The target is the DUF6869 domain-containing protein from Rhodobacterales.

Target sequence: MIPRATVAAALDLPADTDALPEGDLPVDRLARRMLDAMARPDTDETNLWTLDLFHHLCRSAPDLALDTVLAMLDAAPDSAAEIGAGPLTDLMTASGAEVIDRIEGDDRPALTDALREVDATTFEHPFLRARIEAAQG

Starting nanobody, numbered sequentially: EVQLVESGGGLVQPGRSLTLSCAASGSDISGYYMGWYRQAPGKQRELVAAILSRRIIYADSVKGRFTISRDNAKNSIYLQMNSLRPEDTALYYCARGNYWEGIYDYWGQGTQVTVSS

Co-folded model of the target and the binder:
Amino acid sequence: MIPRATVAAALDLPADTDALPEGDLPVDRLARRMLDAMARPDTDETNLWTLDLFHHLCRSAPDLALDTVLAMLDAAPDSAAEIGAGPLTDLMTASGAEVIDRIEGDDRPALTDALREVDATTFEHPFLRARIEAAQG
Amino acid sequence: EVQLVESGGGLVQPGRSLTLSCAASGSDISGYYMGWYRQAPGKQRELVAAILSRRIIYADSVKGRFTISRDNAKNSIYLQMNSLRPEDTALYYCARGNYWEGIYDYWGQGTQVTVSS
């Protein structure tokens, strides 16, 4: 669950805004809306808010961002390459050190496929780069 | 009850300008994502412009000519349309979005824009 206040902050809305529904945002719902936005980036503007939220989560709550990536991979394993090139790369770039232990401990084939789209050579920290390369297999 | 009322349409010559307004009542629209759509006869409704919290989106056909804006104090959004062309002729609708559901949950009745020499 993504706290309602976190969603409000990511969208530059007041914490008490009426523009968001009551309650927290389920991770699975965010994952589905992101997949919809990725599938139709120029024609499905109603879901583009999810990309702003995901980018915020990558910096402010990396574990929730990883939860979202994993939910996307579970829902659409055939899109692993796109998930890897987009949201997983954004997460690793922003907070790779915070999530690499969980990534190493996860054995989903779709996560390995997505990781292969992350360009490890763009990571200047040599231990993080080596761990990413090892997880790519 | 949420209502969206568009105004400012009309008949204009090519190259001229119009400003469309969408006034909301029954709900404060601050923070909502909002959009302008248009529908020409026999065509599907298409996005013209949308305003989200951090983003403004324009259809390629109107980039550089149209500007969407929001005035939260007036509970309204606007569409400034410059350099109008005959192909901009359509019924223009205002819509309010729903973040969780990925849809627009309220639509106005539309205002007609006709661009003809």
């Amino acid at each position: 669950m993504i706290p309602r206040a976190t969603v409000a902050a990511a969208l530059d809305l007041p914490a008490d805004t009426d523009a968001l529904p009551e309650g927290d945002l389920p991770v699975d719902r965010l994952a589905r809306r992101m997949l919809d936005a990725m599938a139709r980036p120029d024609t499905d503007e109603t879901n583009l808010w999810t990309l702003d939220l995901f980018h915020h989560l990558c910096r402010s709550a990396p574990d929730l961002a990883l939860d979202t990536v994993l939910a996307m991979l579970d829902a659409a394993p055939d899109s692993a390459a796109e998930i890897g090139a987009g949201p997983l790369t954004d997460l690793m770039t922003a907070s790779g050190a915070e999530v690499i232990d969980r990534i190493e401990g996860d054995d989903r084939p779709a996560l390995t496929d997505a990781l292969r789209e992350v360009d490890a050579t763009t990571f200047e920290h040599p231990f993080l780069r080596a761990r990413i390369e090892a997880a790519q297999g | 009850e949420v209502q969206l009322v568009e105004s400012g349409g009309g008949l204009v010559q090519p190259g001229r300008s119009l400003t469309l307004s969408c006034a909301a009542s029954g709900s404060d629209i601050s923070g909502y994502y909002m959009g302008w759509y248009r529908q020409a006869p026999g065509k599907q409704r298409e996005l013209v412009a949308a305003i989200l919290s951090r983003r403004i989106i324009y259809a390629d056909s109107v980039k550089g000519r149209f500007t969407i804006s929001r005035d939260n104090a007036k509970n309204s959004i606007y569409l400034q349309m410059n350099s109008l062309r005959p192909e901009d002729t359509a019924l223009y609708y205002c819509a309010r979005g729903n973040y969780w559901e990925g849809i627009y949950d309220y639509w106005g009745q539309g205002t007609q824009v006709t661009v003809s020499s």

All structures here were computed rather than measured, so every effect on binding is a prediction.

## Variant 1: positions 30 and 52

The nanobody's serine 30 was mutated to arginine and leucine 52 to isoleucine. Ser30 in CDR1 had grazed target Ala19, while Leu52 in CDR2 lay against target Trp49. The prediction was essentially unchanged, so the starting nanobody remained the parent sequence. Arg30 reached target Pro14 and Ile52 met Glu45, without apparent net benefit.

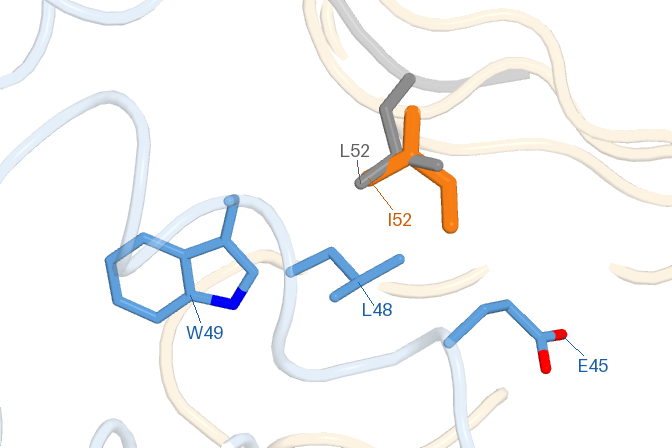
Leucine 52 to isoleucine, with the old side chain gray, the new one orange, and target Glu45, Leu48 and Trp49 blue. Dashes in these pictures mark polar contacts in a single prediction; the text counts only contacts that most of the models share.

## Variant 2: positions 33 and 100

Tyrosine 33 to proline was paired with tryptophan 100 to tyrosine. Tyr33 had hydrogen-bonded to the backbone of target Thr46, and Trp100 in CDR3 sat among target Val7, Leu20, Pro21, Leu25, Arg29 and Trp49. The pair gave a predicted gain and was kept. Pro33 made no lasting contact, while Tyr100 retained those neighbors except Arg29. The smaller ring may suit this largely hydrophobic pocket, but neither mutation was tested alone.

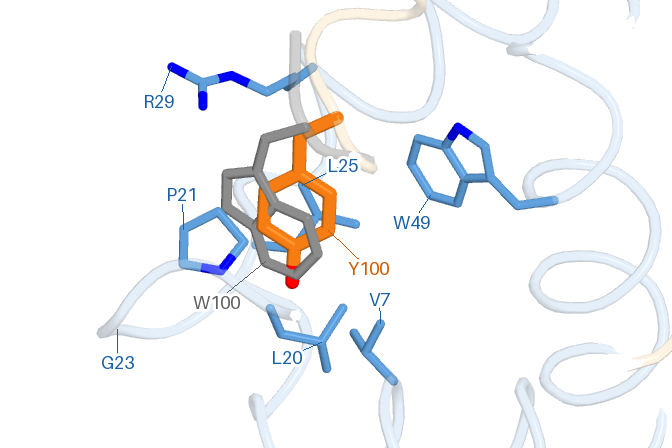
Tryptophan 100 to tyrosine, among target Val7, Leu20, Pro21, Leu25 and Trp49.

## Variant 3: positions 28, 54 and 103

This variant combined aspartate 28 to threonine, arginine 54 to lysine and isoleucine 103 to threonine. Asp28 had lacked a stable partner, Arg54 formed a salt bridge with target Asp12, and Ile103 brushed target Thr46. It came out ahead in the prediction and became the parent sequence. Lys54 stayed against target Leu11, Asp12 and Asp52, here without the bridge, and Thr103 still brushed Thr46. Thr28 grazed target Asp18, so relief of charge repulsion is one possible contribution.

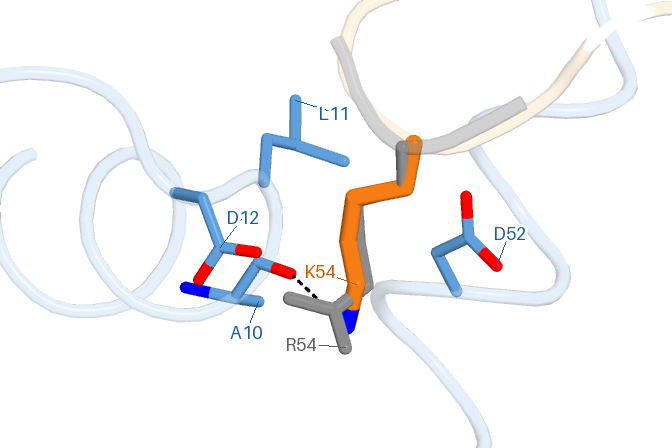
Arginine 54 to lysine, beside target Leu11, Asp12 and Asp52.

## Variant 4: positions 50, 52 and 99

Alanine 50 to leucine and leucine 52 to isoleucine altered residues skimming target Glu45, while tyrosine 99 to asparagine replaced a ring lying against target Leu11, Ala19, Leu20 and Trp49. By the model, this variant was far less likely to bind, and it was dropped. It could not be placed reliably on the target, so blaming the lost ring would be conjecture.

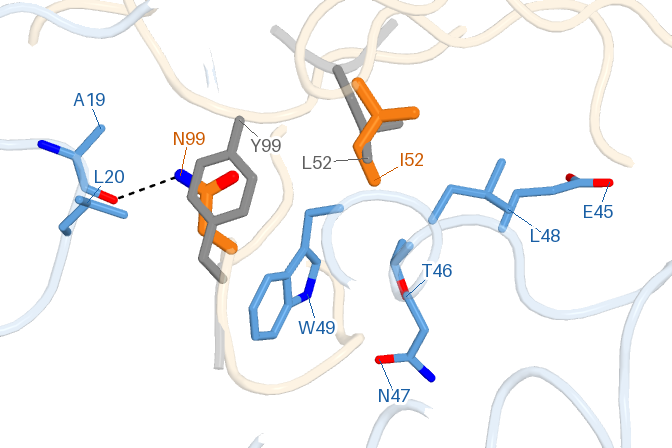
Tyrosine 99 to asparagine and leucine 52 to isoleucine, near target Leu20, Glu45 and Trp49.

## Variant 5: position 53

Serine 53 to arginine changed a CDR2 residue that hydrogen-bonded to the backbone of target Leu11. A predicted loss followed, and serine stayed. Arg53 bonded to the backbone of target Asp12 instead and formed no salt bridge, suggesting that its length brought little charge benefit.

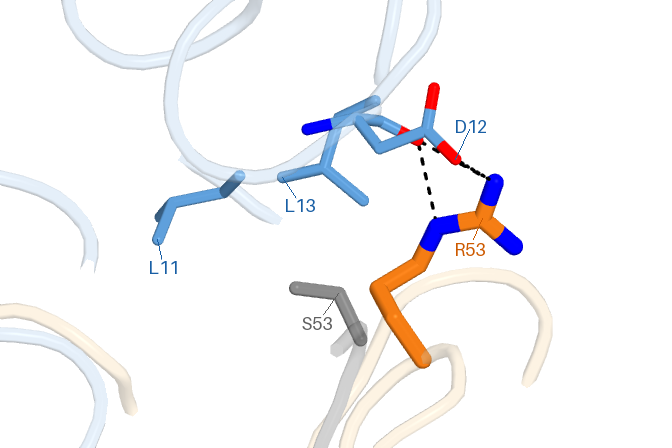
Serine 53 to arginine, beside target Leu11, Asp12 and Leu13.

## Variant 6: positions 33 and 97

Proline 33 to isoleucine and glycine 97 to alanine replaced residues with no persistent target contact. The variant was more likely to bind, by the model, and both were retained. Ile33 rested against target Thr46, which Ala97 touched lightly. Together they may have filled spare room there.

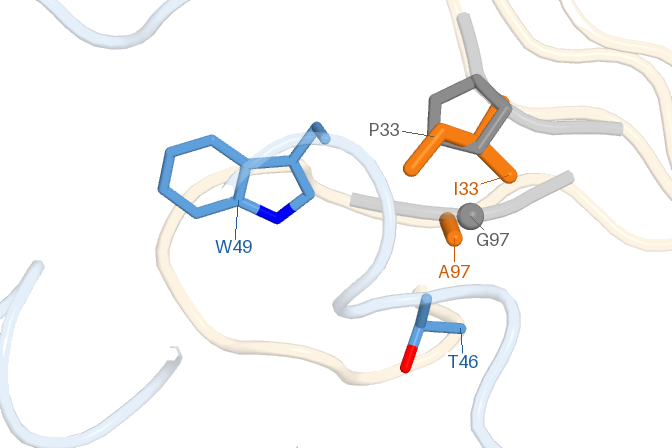
Proline 33 to isoleucine and glycine 97 to alanine, near target Thr46 and Trp49.

## Variant 7: positions 52 and 53

Leucine 52 to aspartate came with serine 53 to proline. Leu52 had skimmed target Glu45, Leu48 and Trp49, and Ser53 still bonded to target Leu11. The result was a predicted gain, and both entered the parent sequence. Asp52 found no regular partner and Pro53 only grazed the target, though binder Arg55 now met target Leu48. These contacts hardly explain the gain; proline might have stiffened CDR2 in a useful shape.

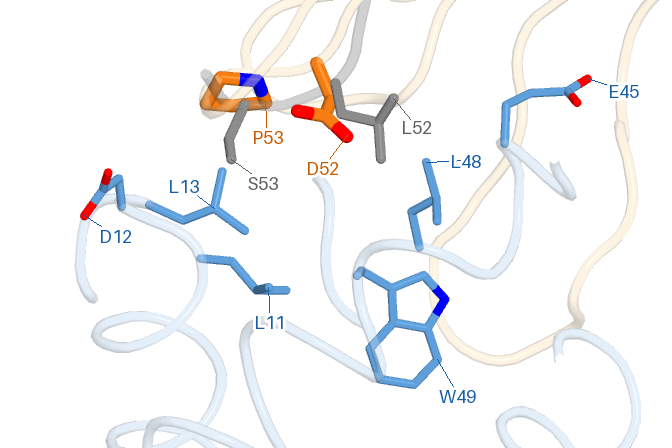
Serine 53 to proline and leucine 52 to aspartate, near target Leu11, Asp12, Leu13 and Leu48.

## Variant 8: positions 99 and 103

Tyrosine 99 to lysine and threonine 103 to proline both fell in CDR3. Tyr99 had nestled among target Leu11, Leu13, Ala19, Leu20 and Trp49, whereas Thr103 scarcely reached target Thr46. The variant came out far behind in the prediction and was discarded. No dependable complex emerged. A charge in a hydrophobic patch could be costly, as could a proline distorting the loop.

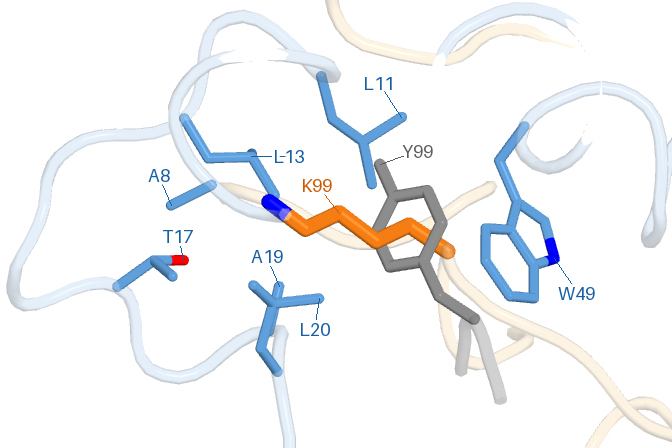
Tyrosine 99 to lysine, overlaid on the parent sequence's pose near target Leu11, Leu20 and Trp49.

## Variant 9: positions 32, 33 and 57

The mutations were tyrosine 32 to asparagine, isoleucine 33 to proline and isoleucine 57 to valine. Tyr32 had hydrogen-bonded to the backbone of target Asp18, Ile33 touched target Thr46, and Ile57 met target Glu45 and Leu48. The predicted loss was large, and none was kept. Asn32 touched only target Ala19, Pro33 disengaged and Val57 hardly reached Leu48. Several thinned contacts probably added up.

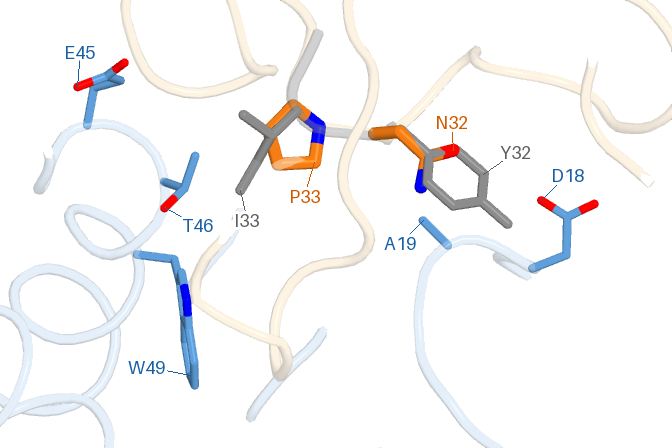
Tyrosine 32 to asparagine and isoleucine 33 to proline, near target Asp18, Ala19 and Thr46.

## Variant 10: position 33

Isoleucine 33 to lysine changed the side chain resting on target Thr46. The model made this variant more likely to bind, and lysine was carried forward. Lys33 lay against target Glu45, and binder Glu101 gained a salt bridge to target Arg33, although some packing elsewhere disappeared. A positive charge near Glu45 plausibly helped, even without its own salt bridge.

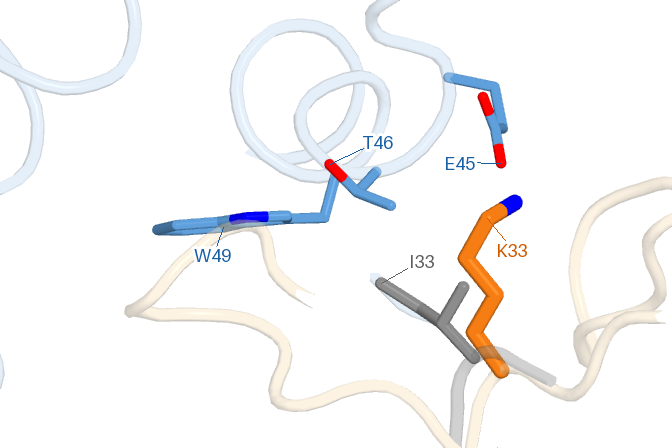
Isoleucine 33 to lysine, beside target Glu45, Thr46 and Trp49.

## Variant 11: positions 32 and 104

Tyrosine 32 to tryptophan accompanied tyrosine 104 to asparagine. Tyr32 had covered target Asp18 and Ala19, while Tyr104 in CDR3 hydrogen-bonded to target Glu45. The pair fell far behind in the prediction and was set aside. Trp32 kept the same neighbors, but Asn104 lost Glu45, as did the binder's framework Tyr37. That makes position 104 the likelier cause.

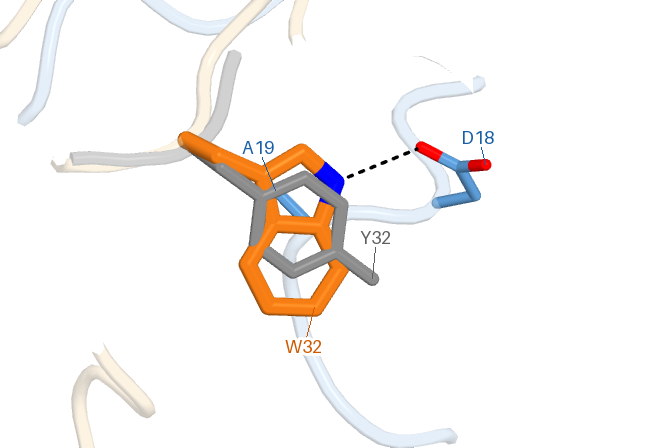
Tyrosine 32 to tryptophan, beside target Asp18 and Ala19.

## Variant 12: positions 32 and 33

Tyrosine 32 to histidine and lysine 33 to isoleucine replaced CDR1 residues touching target Asp18 and Glu45, respectively. This variant was less likely to bind, by the model, and the parent sequence stood. His32 lost Asp18, Ile33 returned to target Thr46, and binder Glu101 lost its bridge to target Arg33. Packing gained elsewhere apparently could not offset these polar losses.

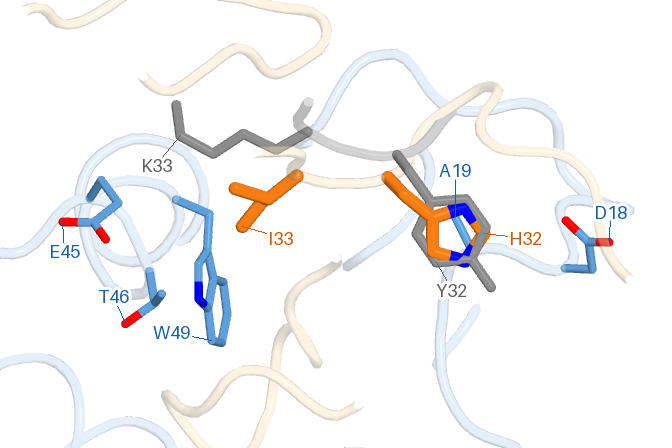
Tyrosine 32 to histidine and lysine 33 to isoleucine, near target Asp18, Ala19, Glu45 and Thr46.

## Variant 13: position 99

Tyrosine 99 to asparagine was now tested alone, at the ring contacting target Leu11, Leu20 and Trp49. A large predicted loss left tyrosine in place. Asn99 made only glancing contacts, presumably being too short and polar to cover this hydrophobic surface. This mutation could therefore account for much of the loss in variant 4.

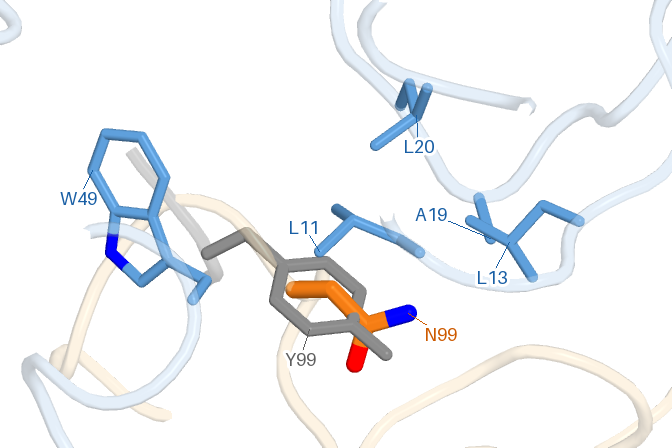
Tyrosine 99 to asparagine, among target Leu11, Leu13, Ala19, Leu20 and Trp49.

## Variant 14: positions 54 and 102

Lysine 54 to asparagine was combined with glycine 102 to tyrosine. Lys54 by now formed a salt bridge with target Asp12, and the Gly102 backbone hydrogen-bonded to target Thr46. Binding became far less likely in the model, and neither was adopted. The complex was too uncertain to interpret, though lost charge pairing or crowding at the glycine is conceivable.

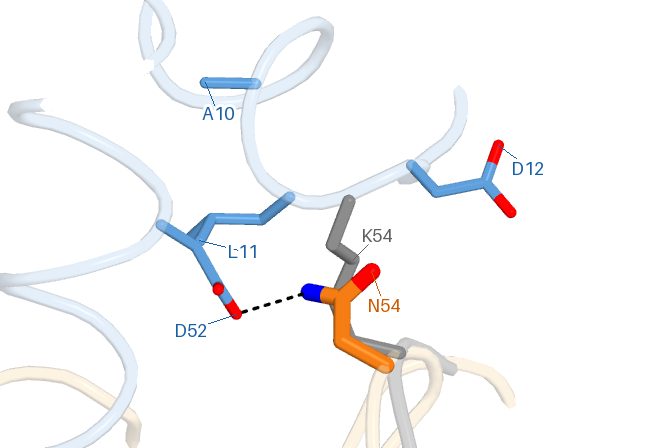
Lysine 54 to asparagine, near target Leu11, Asp12 and Asp52.

## Variant 15: positions 54 and 104

Lysine 54 to isoleucine and tyrosine 104 to lysine changed the partners of target Asp12 and Glu45, respectively. The variant came out far behind in the prediction and was dropped. Ile54 still touched target Leu11 and Asp52 but lost Asp12. Lys104 formed a salt bridge with target Glu45 and a hydrogen bond to Thr46, seemingly too little to repay the missing ring and the lost bridges to target Asp12 and Arg33.

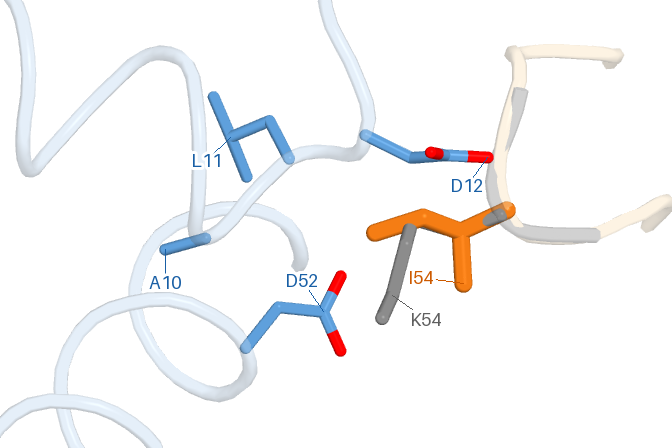
Lysine 54 to isoleucine, beside target Leu11, Asp12 and Asp52.

## Variant 16: positions 53 and 55

Proline 53 to tryptophan was paired with arginine 55 to phenylalanine. Pro53 had leaned on target Asp12 and Leu13, and Arg55 formed a salt bridge with target Asp52. The predicted loss was large, so the parent sequence remained. The model found no trustworthy arrangement; bulky rings may fit poorly along this acidic edge.

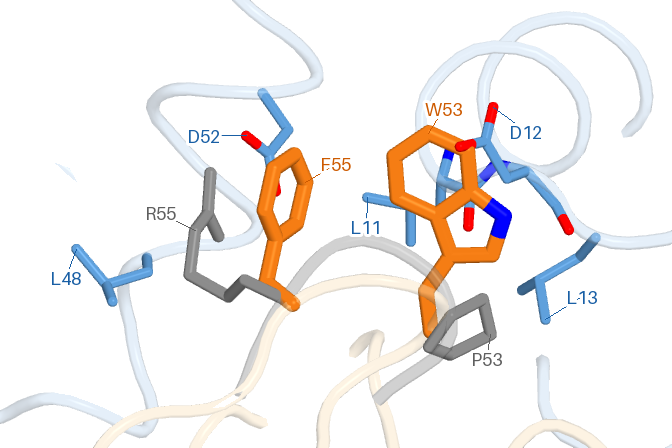
Proline 53 to tryptophan and arginine 55 to phenylalanine, overlaid on the parent sequence's pose near target Asp12, Leu13 and Asp52.

## Variant 17: positions 100 and 104

Tyrosine 100 to phenylalanine altered the ring in the target's hydrophobic pocket, and tyrosine 104 to tryptophan the ring bonded to target Glu45. By the model, the variant was much less likely to bind, and it was not kept. Phe100 preserved most pocket contacts, whereas Trp104 touched only target Thr46, and binder Tyr37 also lost its bond to Glu45. As in variant 11, this implicated position 104 without isolating it.

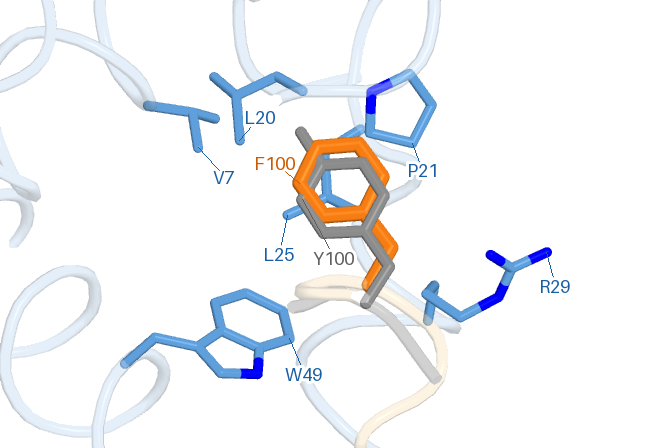
Tyrosine 100 to phenylalanine, among target Val7, Leu20, Pro21, Leu25, Arg29 and Trp49.

## What the predictions favored

Variant 10 was the best overall, far ahead of the start in the prediction. It carried Thr28, Lys33, Asp52, Pro53, Lys54, Ala97, Tyr100 and Thr103.

Final nanobody: EVQLVESGGGLVQPGRSLTLSCAASGSTISGYKMGWYRQAPGKQRELVAAIDPKRIIYADSVKGRFTISRDNAKNSIYLQMNSLRPEDTALYYCARANYYEGTYDYWGQGTQVTVSS

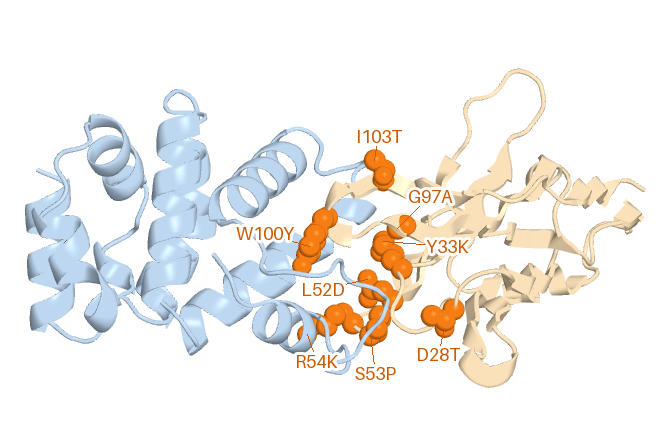
The final complex, with the target pale blue, the binder pale orange and side chains that differ from the start as orange spheres.

The predictions favored tyrosines at binder positions 99 and 100, covering the hydrophobic surface around target Leu20 and Trp49. Around target Glu45, they favored hydrogen bonds from binder Tyr37 and Tyr104, with Lys33 alongside. Complementary charges completed the interface: binder Lys54 with target Asp12, binder Arg55 with target Asp52, and binder Glu101 with target Arg29 and Arg33. The best model also had a large aromatic at position 32 reaching target Asp18, and compact residues at 53 and 102.

The clearest things to avoid, from single mutations, were asparagine at 99 and arginine at 53. On the weaker evidence of combined mutations, the predictions also disfavored replacing Tyr104, shrinking Tyr32, enlarging Gly102 or removing the positive charge at binder position 54 or 55.